Engineer: The target is the bacterial UPF0102 protein KDI11_04510: MSRPVKEAAYQRGVAAEQVAARYLQRQGYKILEQRYKTRVGEIDLIVRRGEMLVFVEVKAHKDPESALYAVTPRTRRRIEAAAGQYLADHEEVCGFSMRFDVIVVPPESLAESLKEKRNLLGADRERLLHHLDNAWLSGQ

The starting binder is a nanobody: QVQLVESGGGLVQAGGSLRLSCAASGFTYRPLQMAWYRQAPGKEREWVAAILTLTDTPKYADSVKGRFTISRDNAKNTVYLQMNSLKPEDTAVYYCYVPAVERYWGQGTQVTVSA

Predicted structure:
Amino acid sequence: MSRPVKEAAYQRGVAAEQVAARYLQRQGYKILEQRYKTRVGEIDLIVRRGEMLVFVEVKAHKDPESALYAVTPRTRRRIEAAAGQYLADHEEVCGFSMRFDVIVVPPESLAESLKEKRNLLGADRERLLHHLDNAWLSGQ
Amino acid sequence: QVQLVESGGGLVQAGGSLRLSCAASGFTYRPLQMAWYRQAPGKEREWVAAILTLTDTPKYADSVKGRFTISRDNAKNTVYLQMNSLKPEDTAVYYCYVPAVERYWGQGTQVTVSA
Repeated sequence: MSRPVKEAAYQRGVAAEQVAARYLQRQGYKILEQRYKTRVGEIDLIVRRGEMLVFVEVKAHKDPESALYAVTPRTRRRIEAAAGQYLADHEEVCGFSMRFDVIVVPPESLAESLKEKRNLLGADRERLLHHLDNAWLSGQ
Repeated sequence: QVQLVESGGGLVQAGGSLRLSCAASGFTYRPLQMAWYRQAPGKEREWVAAILTLTDTPKYADSVKGRFTISRDNAKNTVYLQMNSLKPEDTAVYYCYVPAVERYWGQGTQVTVSA
């Protein structure tokens, strides 16, 4: 028995994270972690630029307002808990400023990952995404 | 407006103790960590201790482990640094620090440890 719908959704999530990671690298961020998992939560991407630490939630979604609603208070608390664990384990980033971002990757950016015949270059895919910096503050 | 106000510095003899306080106000959110840094004359500012606010987990620089204790009062949004067994090399201006989107620093409080 196969569940192709579940597998396709998982692959879209992985593809969206890869697009977001490349976008962030082009913006001068270093990727510290991908799919950082703890017992209390998980974070899609942890990146830094200088002494700025950014915890990133990636949403494969058509538009940014709907994507923000999908980052529920429960989801935010779990990301914040995982961020706390990361800080506990990584003294080298203690003292960095930090924020929580959302990156929204619309379906057009994922076409090649879904093996559609669209001639979109990597930079064009990144142009379609929405980077919502400082999308929420901890404890909200 | 965010304010960080330190208190508790002073002159103390080696082997003595001091307790520093930092009252944080004006935050509209919950910082993930609060920390103490220090700067001796002619030296760079160095990290001393931090407390992670979700779990109240303390972290310490090796030079102060076993002598200093960081703690927090959840209700007052105040962080403390209990400094025991003080040494002359602990002489510095001590700064409260809260890293968020902005980096917030207190004005500092002087700690002087005489031989």

Where does it sit on the target?

Analyst: It covers a target helix around Leu87, Ala88 and Glu91, the loop at Gly95, the strand through Met98, and the C-terminal tail around Ser138. All three CDRs take part. Numbering runs sequentially along each chain and follows no antibody scheme. Every structure and binding effect here is computed, and none is measured.

Engineer: The first step is R30T, in CDR1. What happens?

Analyst: Predicted affinity is about the same, so the starting design remains the current lead. Binder Arg30 hydrogen-bonds to target Ser138 through its backbone, and threonine does likewise, which probably explains the tolerance. Elsewhere, binder Arg103 stops packing against target Glu51, at no evident net cost.

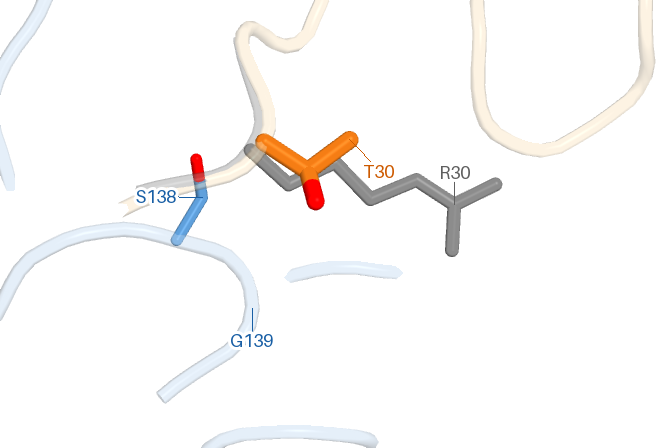
R30T beside target Ser138 and Gly139, with the old side chain gray, the new one orange and target residues blue. Dashes in these pictures mark polar contacts in a single prediction; the description keeps to bonds found in a majority of the models.

Engineer: What about Y29G, next door?

Analyst: It performs on a par with the current lead in silico and is not kept. The tyrosine rests against target Leu137, whereas glycine only grazes target Ser138 and Gln140. The ring's contact therefore seems dispensable.

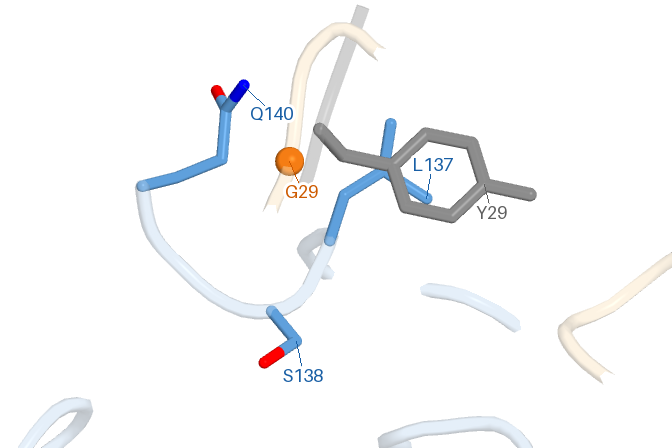
Y29G with target Leu137, Ser138 and Gln140.

Engineer: And K59D, in CDR2?

Analyst: That mutation underperforms in silico, so lysine stays. Binder Lys59 forms a salt bridge with target Glu91, lies against it, and hydrogen-bonds to the backbone of target Ala88. The variant has no reliable pose from which to read new contacts. A short, negative side chain would probably give up those bonds and repel the glutamate.

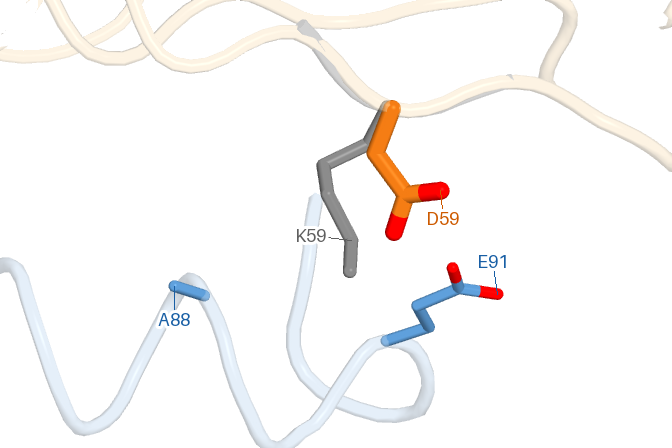
K59D laid onto the earlier design's pose, with target Ala88 and Glu91.

Engineer: How does Y97E, in CDR3, fare?

Analyst: Predicted affinity is lower, and the mutation is dropped. Binder Tyr97 covers target Gly95 and hydrogen-bonds to its backbone. Glycine leaves the main chain accessible, which suits a flat ring tipped with a hydroxyl. The variant's placement is uncertain, but glutamate plausibly falls short because it offers neither a ring nor a side-chain donor.

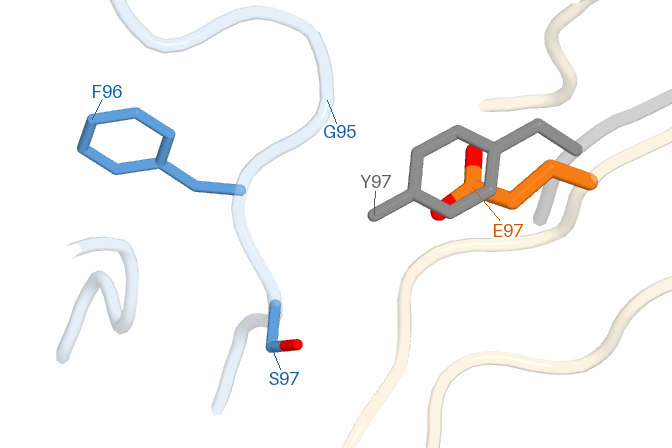
Y97E with target Gly95, Phe96 and Ser97.

Engineer: What does T55N do in CDR2?

Analyst: It outperforms the starting design in silico and becomes the current lead. Neither threonine nor asparagine makes a lasting contact with the target here, and binder Gln33 loses its packing against target Met98. The contacts do not explain the gain.

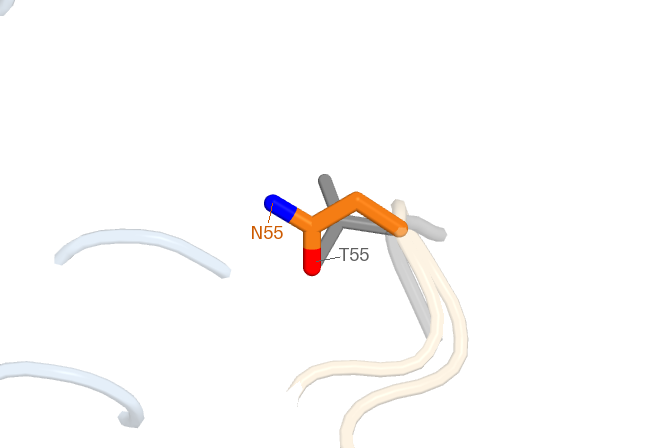
T55N, with no target residue close enough to be drawn.

Engineer: With Asn55 in place, the next step is L32I, in CDR1.

Analyst: Predicted affinity is lower, so leucine is retained. Binder Leu32 nestles against target Leu87, Met98, Phe100 and Ser138, a largely hydrophobic patch. Isoleucine keeps Met98 but trades the others for target Glu80 and Ala83. The side chains are isomers, so shape is the likely cause: branching next to the backbone seems to fit this patch less well.

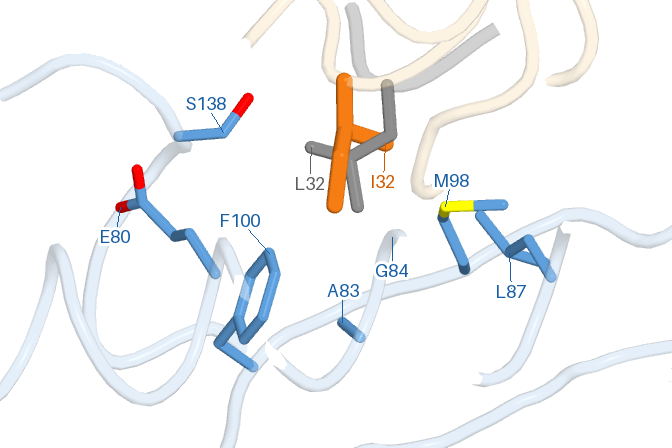
L32I among target Glu80, Ala83, Leu87, Met98, Phe100 and Ser138.

Engineer: And Q33I, one residue along?

Analyst: This one outperforms the current lead in silico and is carried forward. The glutamine only skims target Leu87, Cys94, Gly95 and Met98, while isoleucine settles against Leu87 and Cys94. A compact hydrocarbon probably suits those nonpolar neighbours better than an amide that needs hydrogen-bond partners.

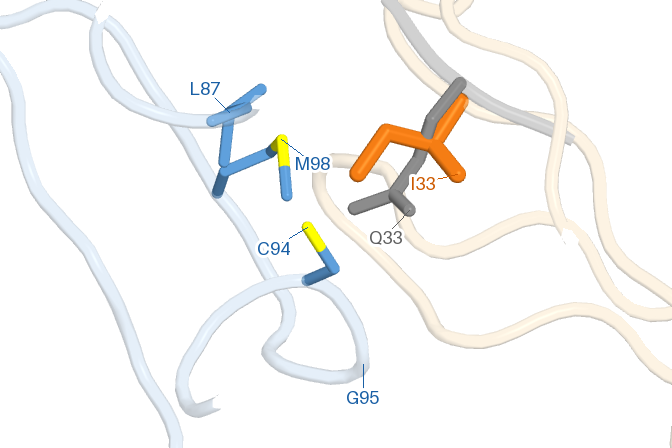
Q33I with target Leu87, Cys94, Gly95 and Met98.

Engineer: What comes of T57I, in CDR2?

Analyst: Predicted affinity is essentially unchanged, and threonine stays. Neither residue engages the target consistently, so the added hydrophobic surface apparently has nothing to pair with.

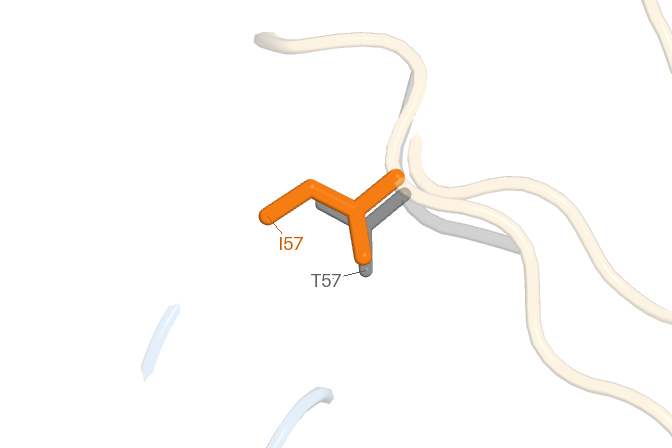
T57I, with no target residue near enough to show.

Engineer: Back at binder position 33, what about I33P?

Analyst: It underperforms by a wide margin in silico, so the current lead keeps Ile33 and its packing against target Leu87 and Cys94. The proline variant cannot be placed with confidence. Proline restricts the backbone and removes its amide hydrogen, so it may distort the end of CDR1 in a way that neither glutamine nor isoleucine does.

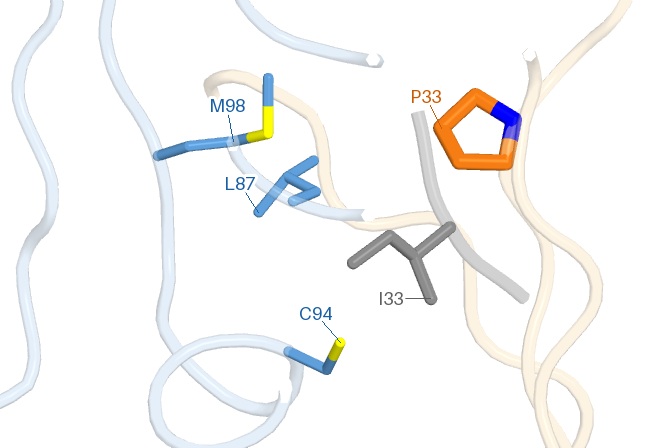
I33P with target Leu87, Cys94 and Met98.

Engineer: P99V takes a proline out of CDR3. What is the result?

Analyst: Predicted affinity is far lower, and the mutation is discarded. In the current lead, Pro99 sits against target Gly95 and Met98; no dependable pose emerges for valine. The proline may hold the loop so that binder Ala100 and Val101 can pair with the backbone of target Met98, a constraint that valine would not supply despite its similar size.

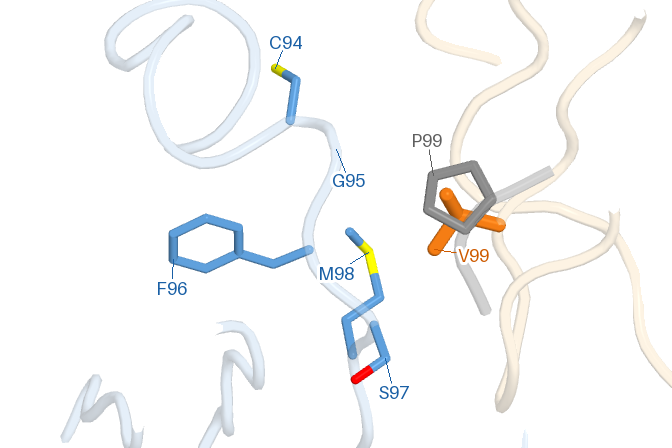
P99V laid onto the earlier design's pose, with target Cys94 through Met98.

Engineer: And A100D, beside it?

Analyst: It underperforms in silico, so alanine remains. Aspartate preserves the main-chain hydrogen bond with target Met98, but contacts shift elsewhere. Binder Trp47 gains packing against target Glu91, as does binder Val101 against target Arg99. Meanwhile, binder Lys59 loses its salt bridge with target Glu91, and the backbone of binder Thr28 loses its hydrogen bond to target Gln140. The larger, charged residue may nudge the whole binder, with the losses outweighing the gains.

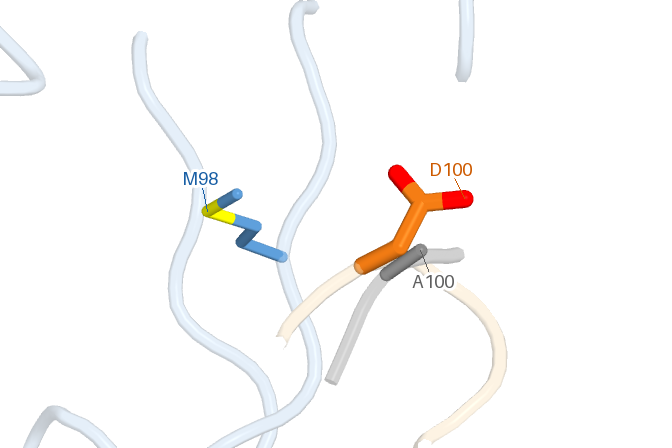
A100D with target Met98.

Engineer: How does K59E, in CDR2, compare with the current lead?

Analyst: Its predicted affinity is much lower. Lysine stays, with its packing against target Ala88 and Glu91, its hydrogen bond and its salt bridge. The glutamate variant has no trustworthy pose. Both acids fare poorly here despite their different lengths, which suggests that negative charge facing target Glu91 is the shared problem.

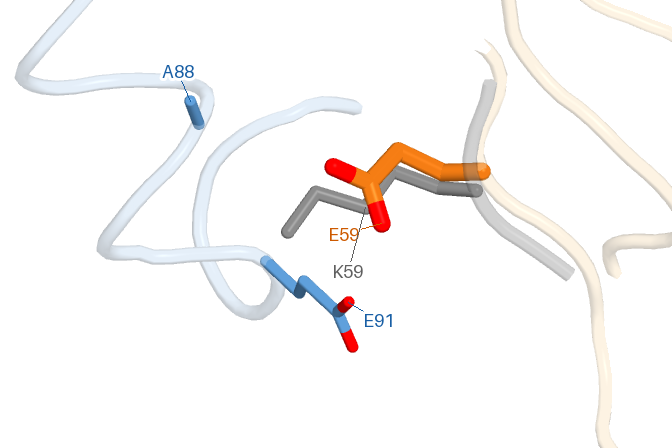
K59E with target Ala88 and Glu91.

Engineer: What about L54W, in the same loop?

Analyst: In silico it underperforms, and it is not adopted. Binder Leu54 only brushes target Glu80 and Ala81 in the current lead, while tryptophan packs against Ala81. That closer contact does not account for the decline, though the bulky ring may be awkward to accommodate beside the helix.

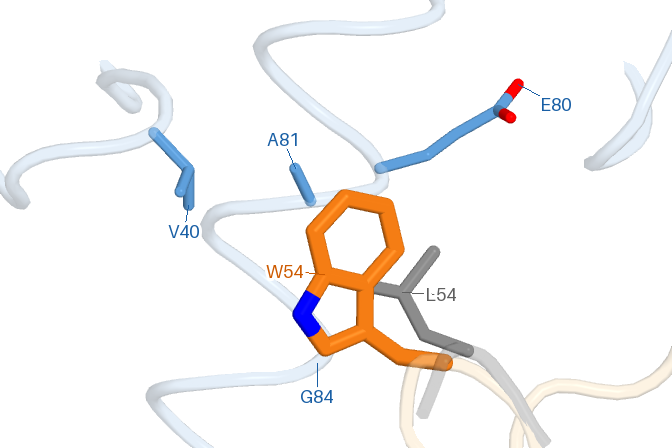
L54W with target Val40, Glu80, Ala81 and Gly84.

Engineer: And L52I, also in CDR2?

Analyst: Predicted affinity is higher, so Ile52 joins Ile33 and Asn55 in the current lead. Leucine contacts target Leu87 and Ala88, and isoleucine keeps these while also reaching target Gly84. Glycine and alanine leave a shallow spot on the helix, which isoleucine's branching may fill better. The same swap is unfavourable at binder position 32, so the choice of isomer appears to depend on the local surface.

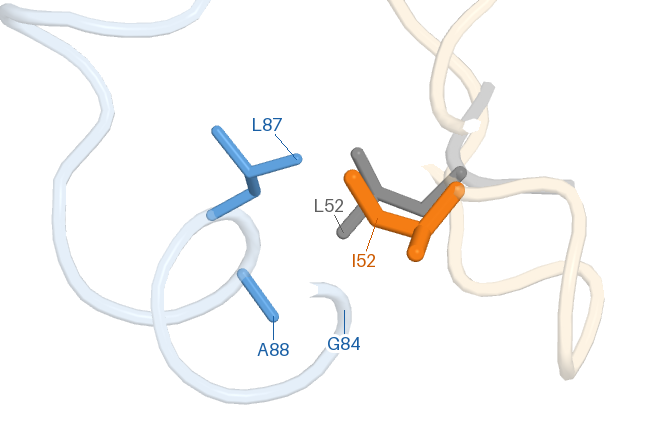
L52I with target Gly84, Leu87 and Ala88.

Engineer: What does Y29F do in CDR1?

Analyst: It outperforms the current lead in silico and is kept. Both rings lie against target Leu137, so the contacts do not reveal why. Since glycine roughly matches tyrosine here, one possibility is that the ring helps while the hydroxyl carries an offsetting cost, perhaps from being partly shielded from water.

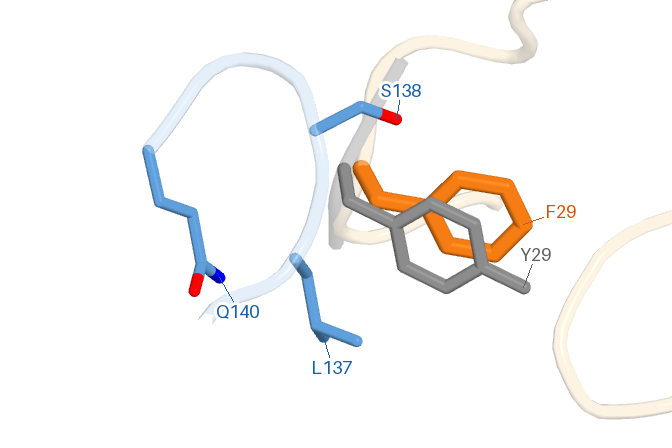
Y29F with target Leu137, Ser138 and Gln140.

Engineer: Which design comes out best overall?

Analyst: The one carrying Y29F, Q33I, L52I and T55N. Its predicted affinity is far higher than that of the starting design, and its interface is modelled with confidence.

Its sequence is: QVQLVESGGGLVQAGGSLRLSCAASGFTFRPLIMAWYRQAPGKEREWVAAIITLNDTPKYADSVKGRFTISRDNAKNTVYLQMNSLKPEDTAVYYCYVPAVERYWGQGTQVTVSA

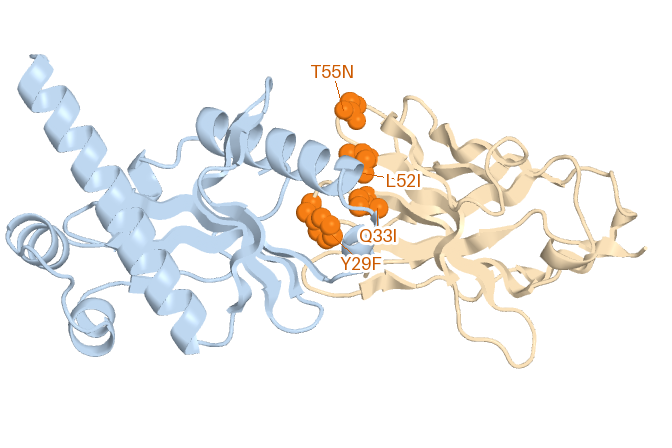
The whole final complex, with the target pale blue, the binder pale orange and the side chains that differ from the start as orange spheres.

Engineer: So what does this target want from a binder?

Analyst: The predictions favor closely fitted hydrophobic side chains around target Leu87. On the binder, that means leucine at 32 reaching target Met98 and Phe100, isoleucine at 33 beside target Cys94, and isoleucine at 52 over target Gly84 and Ala88. Around that core, they favor a positive lysine at 59 facing target Glu91, tyrosine at 97 on target Gly95, and proline at 99 with a small alanine at 100, where CDR3 pairs with the backbone of target Met98.

Along the target's tail, phenylalanine is the preferred residue at binder position 29, while position 30 bonds through its backbone and accepts threonine as well as arginine. Asparagine is favored at binder position 55 for reasons the contacts leave open.

The predictions argue against acidic residues at binder positions 59, 97 and 100, proline at 33, valine at 99, isoleucine at 32 and tryptophan at 54.